# A helical minibinder against ribosomal protein S9

The target is 30S ribosomal protein S9 from the Microgenomates group, a component of the small subunit of the bacterial ribosome. The site is an exposed face of its beta sheet, together with the neighboring loops.

Target sequence: MPSTSSKTGKIHSFAAGRRKSSVASVRLMPAKEDWIINNKKFTDYFNMPGAKVRYEKPFEVTKTLGKYSVSVRANGGGQTGQLDAVVLGISRALVELKADYKTLLKQEGLLTRDPRTRQRRNVGMAGKSRRKKSSPKR

The binder is a 70-residue minibinder that lays two helices against this face.

Starting design: DDYYYYYKYYLGYIFHQISLILDKISAKIIKKLKKIAKKRGLSMKIVERIEQRINRILLKIDMYMIRILQ

Predicted complex (target, then binder):
Amino acid sequence: MPSTSSKTGKIHSFAAGRRKSSVASVRLMPAKEDWIINNKKFTDYFNMPGAKVRYEKPFEVTKTLGKYSVSVRANGGGQTGQLDAVVLGISRALVELKADYKTLLKQEGLLTRDPRTRQRRNVGMAGKSRRKKSSPKR
Amino acid sequence: DDYYYYYKYYLGYIFHQISLILDKISAKIIKKLKKIAKKRGLSMKIVERIEQRINRILLKIDMYMIRILQ
């Protein structure tokens, strides 16, 4: 019963990350168990050089390394794309636990998706960005 | 308002637990399938394809649950 009325942050979170065709669902919980992805240990799944630094980075930035266990399901793309998706998912899950983490993670670029999706140039903002009827350039 | 807080908190916990349980069940099923395939000399590629299909389905379920929580 949450009768303490303090704004106790969530003790668990469930978030997703995407990178190209890679998708990952990330579950965080306060436990000291091995980190699991697709029913394998993180170290067995991502055994390429530097992977551990990358997937631990969000926890280092927020000073929460060692406080949470991570359980991930990922699919699509290659291992590097999946690693990117997992890192984004972890970062988003940390923000769900405590909103204060958002600023820290954003400054490190850990909450940013690939900006190319944003630059599609379909002129979708033409309809809503008519604040001053166009660029008079020329 | 208190009811919405309780609702979202418990729904999120339930979805989180469901996803974890589905992981454990699928891991047991795949482990058993690998044992059977090894015992009968079958190709592990068959088990890997089944594992990949199960993983895709469970991930879609995860994504739906995450969308509902948002």

All structures and binding outcomes described here are computed predictions, with no measurement behind them.

In the starting model, binder helix 1 runs past target His12, Phe14, Arg27 and Met29. On helix 2, binder Leu59, Met63 and Ile66 cover a largely nonpolar stretch around target Val23, Ala16 and Phe14. Binder Asp23 and Asp62 pair with the positive charges of target Arg27 and Arg73. Each mutant is built on the current lead, meaning the best design so far, and compared with it.

## Helix 2 against the sheet

Basically, p.Leu59Phe pushes predicted binding sharply downward. Binder Leu59 nestles among target Val23, Ser25, Arg73, Ala74 and Asn75. Phenylalanine keeps most of these neighbors but loses Ala74. Contacts also disappear elsewhere, including the hydrogen bond from binder His16 to the backbone of target Leu28. The rigid ring may be too bulky here, disturbing how both helices sit.

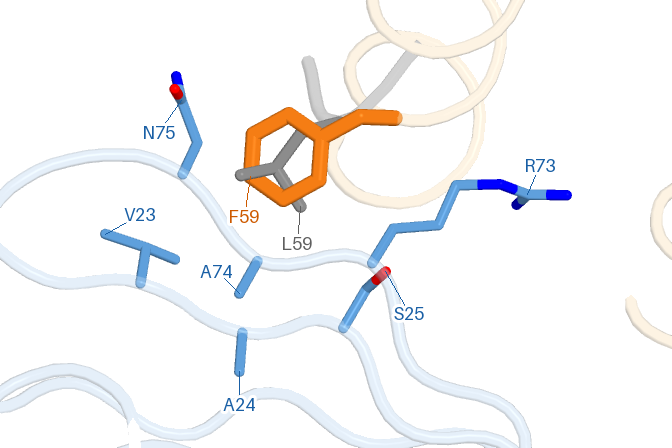
The p.Leu59Phe edit, with the old side chain in gray, the new one in orange, and target residues including Val23, Ser25 and Arg73 in blue. Here and below, any dashes link polar atoms that lie close in one sampled model; some don't hold up in repeat predictions, and the text doesn't count them.

For p.Leu59Asp/p.Ile66Met on this target, the prediction is a severe impairment. The mutant cannot be placed reliably on the target, so its new contacts are unknown. Burying a carboxylate in place of binder Leu59 would plausibly be costly, but binder Ile66, which lies over target Phe14, Ala15 and Ala16, changes too. Neither edit can be blamed alone.

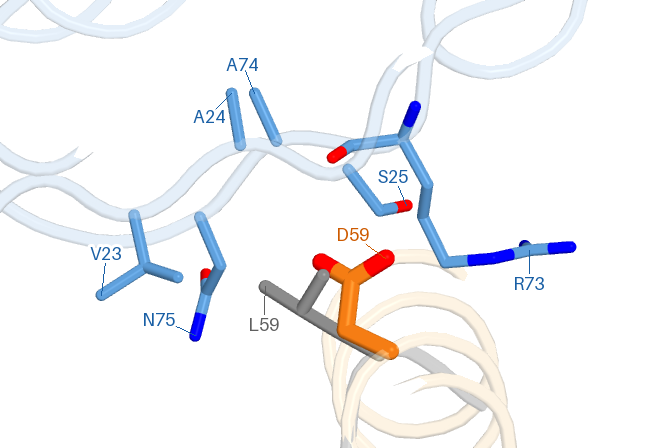
The p.Leu59Asp edit, with the mutant laid onto the earlier design's pose, near target Val23, Ser25 and Arg73.

## The rim and the flank of target Arg73

Comparing p.Tyr10Met with the current lead gives a tie in predicted binding. Binder Tyr10, early in helix 1, only grazes target Met1 and Pro2, whereas methionine rests against Met1. Chain ends are often mobile, which may be why closer contact there brings little.

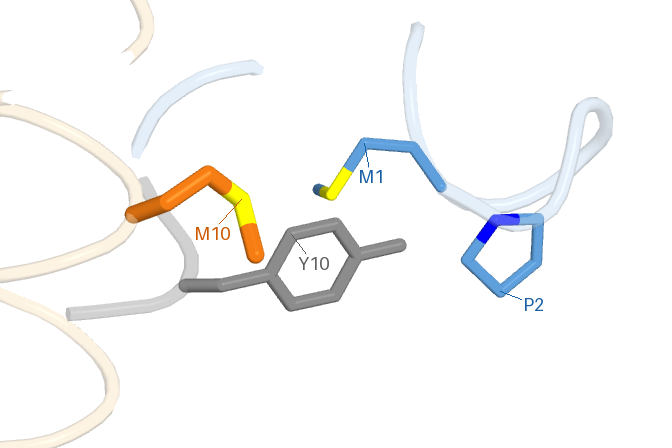
The p.Tyr10Met edit beside target Met1 and Pro2.

The p.Tyr13Leu mutant looks like a wash in the prediction. Either side chain at this helix 1 position lies against target His12, and the mutant adds a contact between binder Leu69 and target Phe14. An aromatic ring appears unnecessary for covering the histidine.

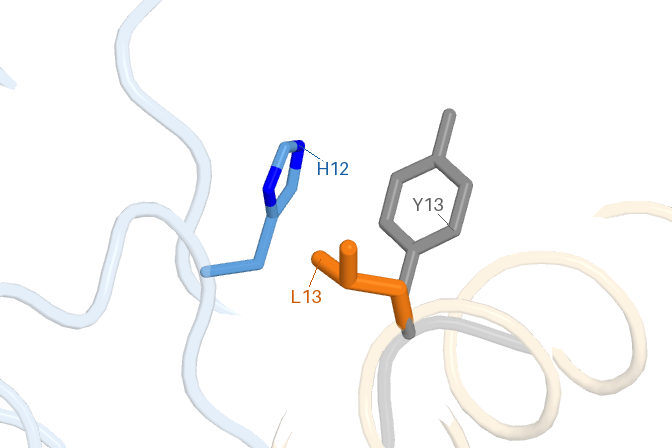
The p.Tyr13Leu edit beside target His12.

Basically, p.Leu58Asn leaves predicted binding where it is. Binder Leu58, on helix 2, leans on target Arg73, and so does asparagine. Binder Ser19 gains hydrogen bonding to that arginine, while binder His16 loses its bond to target Leu28 and binder Asn55 stops packing against the arginine. These shifts may offset one another.

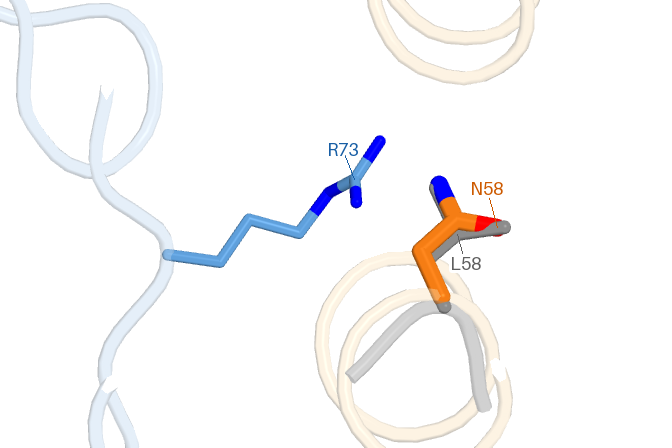
The p.Leu58Asn edit next to target Arg73.

For p.Ala27Arg, the computed outcome is a probable wash. Binder Ala27, on helix 1, hardly reaches target Asn39, while the longer arginine touches it and forms a hydrogen bond. Meanwhile, binder Asp23 loses its salt bridge to target Arg27, perhaps canceling any benefit. The starting design remains the current lead.

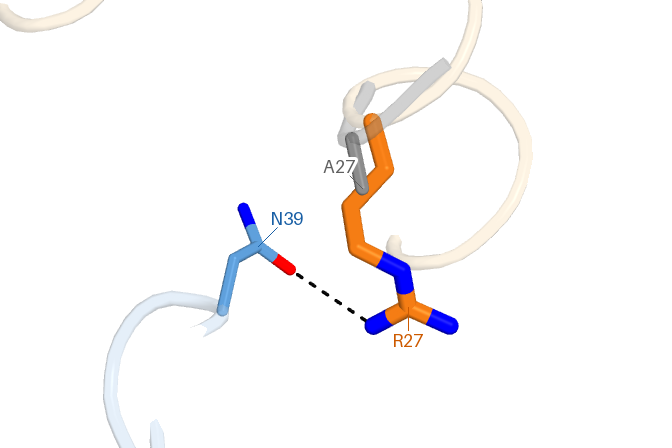
The p.Ala27Arg edit near target Asn39.

## Along the contact face of helix 2

Between p.Ile66Leu and the current lead, the predicted binding advantage goes to the mutant. Both side chains cover target Phe14, Ala15 and Ala16, so the contacts alone do not explain the gain. Leucine branches farther from the backbone and generally suits a helix better than isoleucine, and either property could help. The edit is carried forward.

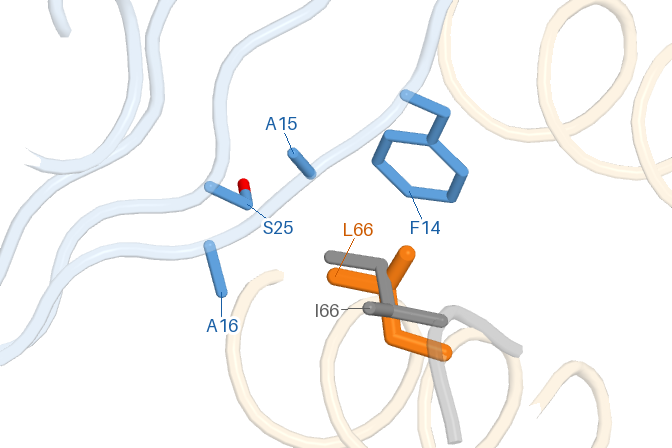
The p.Ile66Leu edit with target Phe14, Ala15, Ala16 and Ser25.

The p.Arg56Glu/p.Leu59Ile mutant looks level with the current lead in predicted binding and is set aside. Binder position 56 only brushes target Asn75, whichever charge it carries. At binder position 59, isoleucine keeps most of leucine's neighbors, exchanging target Ala74 for Ala24. An aliphatic side chain of the same volume seems acceptable, at least in this pairing.

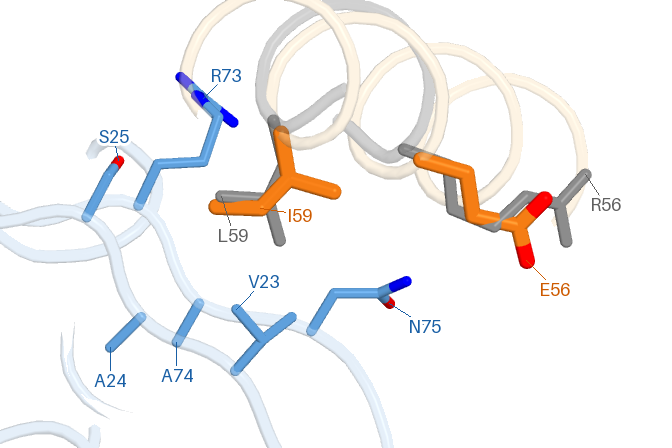
The p.Arg56Glu/p.Leu59Ile edits with target Val23, Ala24, Ser25, Arg73, Ala74 and Asn75.

The edit p.Leu58Gln pushes predicted binding downward. Glutamine keeps leucine's contact with target Arg73 and adds a hydrogen bond to it. On helix 1, however, binder Phe15 and His16 lose contact with target Phe14, and His16 also leaves target Arg27. Since asparagine is tolerated here, these indirect losses are a likelier cause than polarity itself. An added hydrogen bond has to be judged against the whole interface.

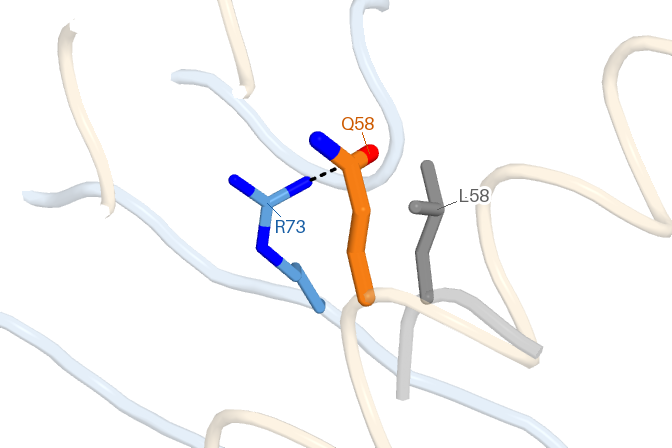
The p.Leu58Gln edit next to target Arg73.

For p.Leu66Phe, a large impairment is predicted. The ring touches target Phe14, Ala15 and Ala16 just as leucine does. Yet binder Phe15 and Ser19 come away from target Phe14, and binder His16 loses its hydrogen bond to target Leu28. As at position 59, extra bulk on helix 2 may prevent helix 1 from settling. The current lead keeps Leu66.

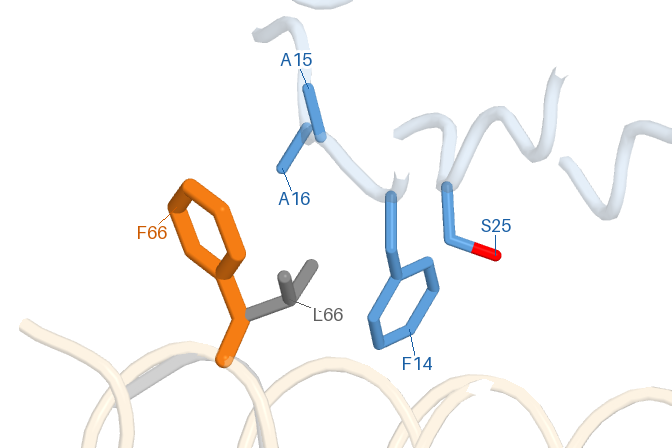
The p.Leu66Phe edit with target Phe14, Ala15, Ala16 and Ser25.

## The arginine pair and the surrounding strands

Set against the current lead, p.Asp23Glu ties in modelled binding. Binder Asp23, on helix 1, forms salt bridges with target Arg27 and Arg73 and a hydrogen bond with target Ser71. Glutamate keeps only the bond to Ser71, while binder Ser19 and Asn55 gain hydrogen bonds to target Arg73 and Asn38, respectively. The salt bridges from this position thus seem replaceable.

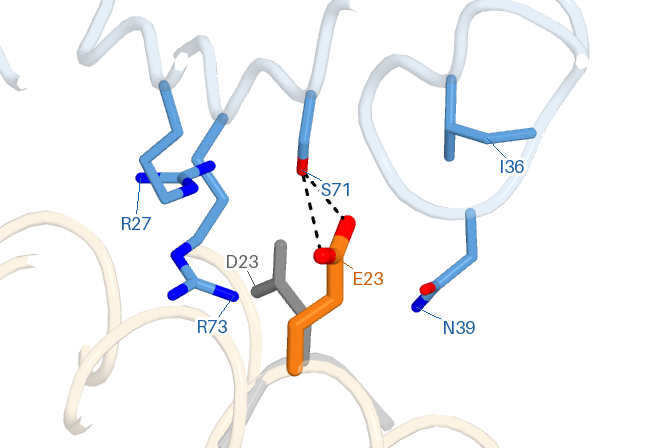
The p.Asp23Glu edit among target residues including Arg27, Ser71 and Arg73.

The p.Leu59Val/p.Leu66Lys mutant looks like a long step backward in the prediction. The shorter binder Val59 no longer reaches target Ser25. Binder Lys66 hydrogen-bonds to the backbone of target Phe14 and pairs with target Glu96, but gives up target Ala15 and Ala16. Binder Phe15 and His16 also lose contact with target Phe14. The new polar contacts probably fail to repay the lost packing, although the effects of the two edits cannot be separated.

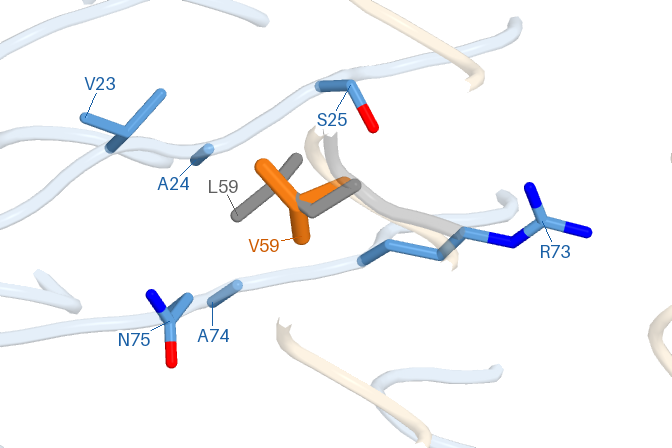
The p.Leu59Val edit among target residues including Val23, Ser25 and Arg73.

Basically, p.Phe15Leu/p.Asp62Thr drives predicted binding far down. Binder Phe15 rests on target Phe14, whereas leucine finds no lasting partner. On helix 2, binder Thr62 retains aspartate's contact with target Phe14 and its hydrogen bond to target Ser25, but cannot form the salt bridge to target Arg27. Lost aromatic packing, lost charge pairing or both could be responsible.

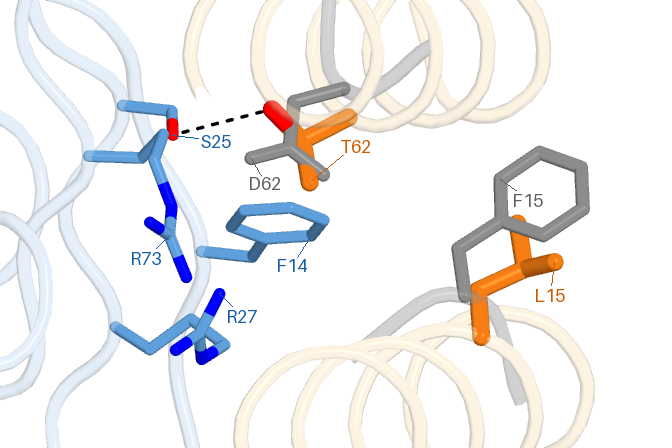
The p.Phe15Leu/p.Asp62Thr edits with target Phe14, Ser25, Arg27 and Arg73.

On this target, p.Leu20Phe/p.Leu58Phe is computed to be a probable wash. At binder position 20, on helix 1, phenylalanine keeps target Met29 but loses target Arg27. At binder position 58, it still leans on target Arg73. These positions seem to have more room for rings than 59 and 66 do. The current lead still carries only p.Ile66Leu.

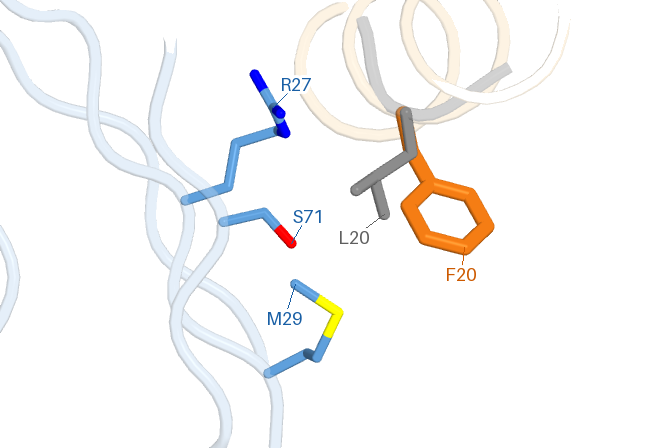
The p.Leu20Phe edit with target Arg27, Met29 and Ser71.

## The loops and nearby polar contacts

With p.Ser26His against the current lead, predicted binding favors the mutant. Binder Ser26, on helix 1, hydrogen-bonds to target Arg73, while histidine bonds to target Asn39 in the adjacent loop. The arginine now engages the side chain and backbone of binder Ser19. That arrangement also appears in mutants that do not improve, so the loop contact may be the more relevant change. The edit joins the current lead.

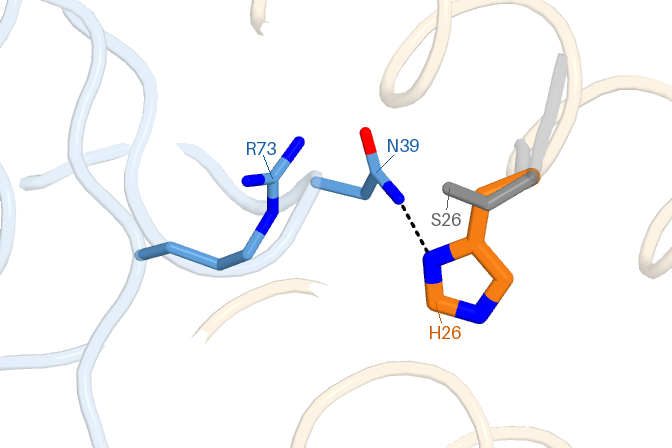
The p.Ser26His edit with target Asn39 and Arg73.

The p.Tyr9Glu/p.Asp23Ser mutant looks like an improvement in predicted binding. Binder Tyr9, on helix 1, lies against target Lys10, which glutamate only skims, although their opposite charges may attract at a distance. Binder Ser23 replaces aspartate's salt bridges and its bond to target Ser71 with a hydrogen bond to target Arg73. A small neutral group may cost less to remove from water, but the contacts offer no clear explanation, and neither edit is tested alone. Both are carried forward.

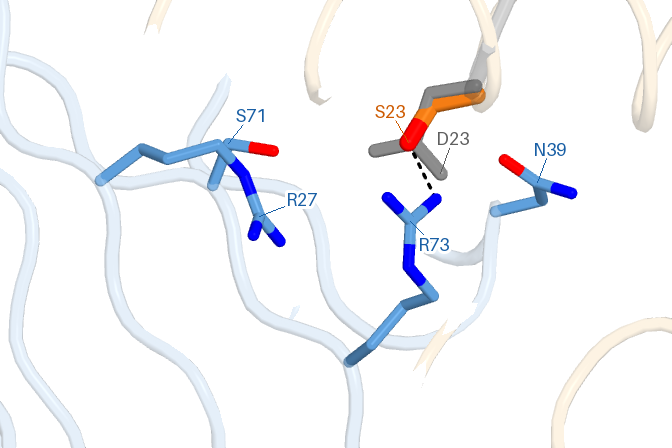
The p.Asp23Ser edit with target Arg27, Asn39, Ser71 and Arg73.

The edit p.Glu51His moves predicted binding essentially nowhere. Binder Glu51, on helix 2, forms a salt bridge with target Lys40. Histidine instead touches target Asn38 and hydrogen-bonds to its backbone. This looks like an even exchange of loop contacts, and Glu51 stays.

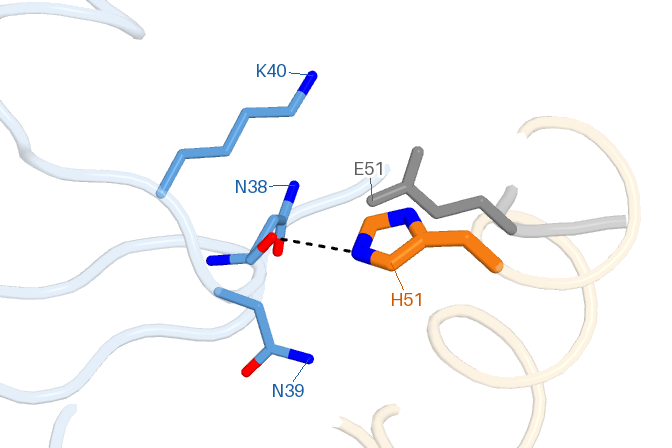
The p.Glu51His edit beside target Asn38, Asn39 and Lys40.

## The interface as a whole

The best design overall carries p.Tyr9Glu/p.Asp23Ser/p.Ser26His/p.Ile66Leu. It is predicted to bind far better than the starting design, and its interface is modelled with confidence.

Final design: DDYYYYYKEYLGYIFHQISLILSKIHAKIIKKLKKIAKKRGLSMKIVERIEQRINRILLKIDMYMLRILQ

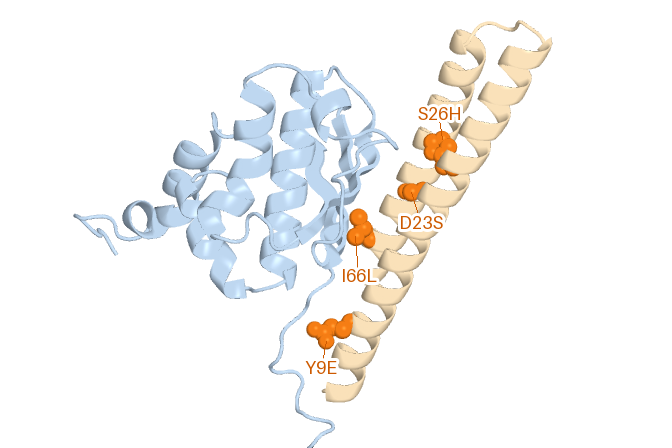
The final complex, with the target in pale blue, the binder in pale orange, and side chains that differ from the start as orange spheres.

The predictions favor medium-sized aliphatic side chains where helix 2 meets the sheet. Binder position 59, beside target Val23 and Ser25, suits leucine and appears to accept isoleucine. Binder position 66, over target Phe14, Ala15 and Ala16, does best with leucine. Phenylalanine is strongly disfavored at both, as are the paired edits that introduce a charge at either.

The favored design also keeps binder Phe15 against target Phe14 and an acidic Asp62 facing the target's arginines, though these two are tested only together. Binder His16 and Ser19, never edited, hold helix 1 against the sheet in the models. Toward the loops, the predictions favor binder His26 reaching target Asn39, and a small polar Ser23 in combination with Glu9. Binder positions 10, 13, 27 and 51 tolerate the replacements tried, without gain. Above all, the predictions argue against adding bulk or a new polar contact on helix 2 at the expense of helix 1's packing on target Phe14.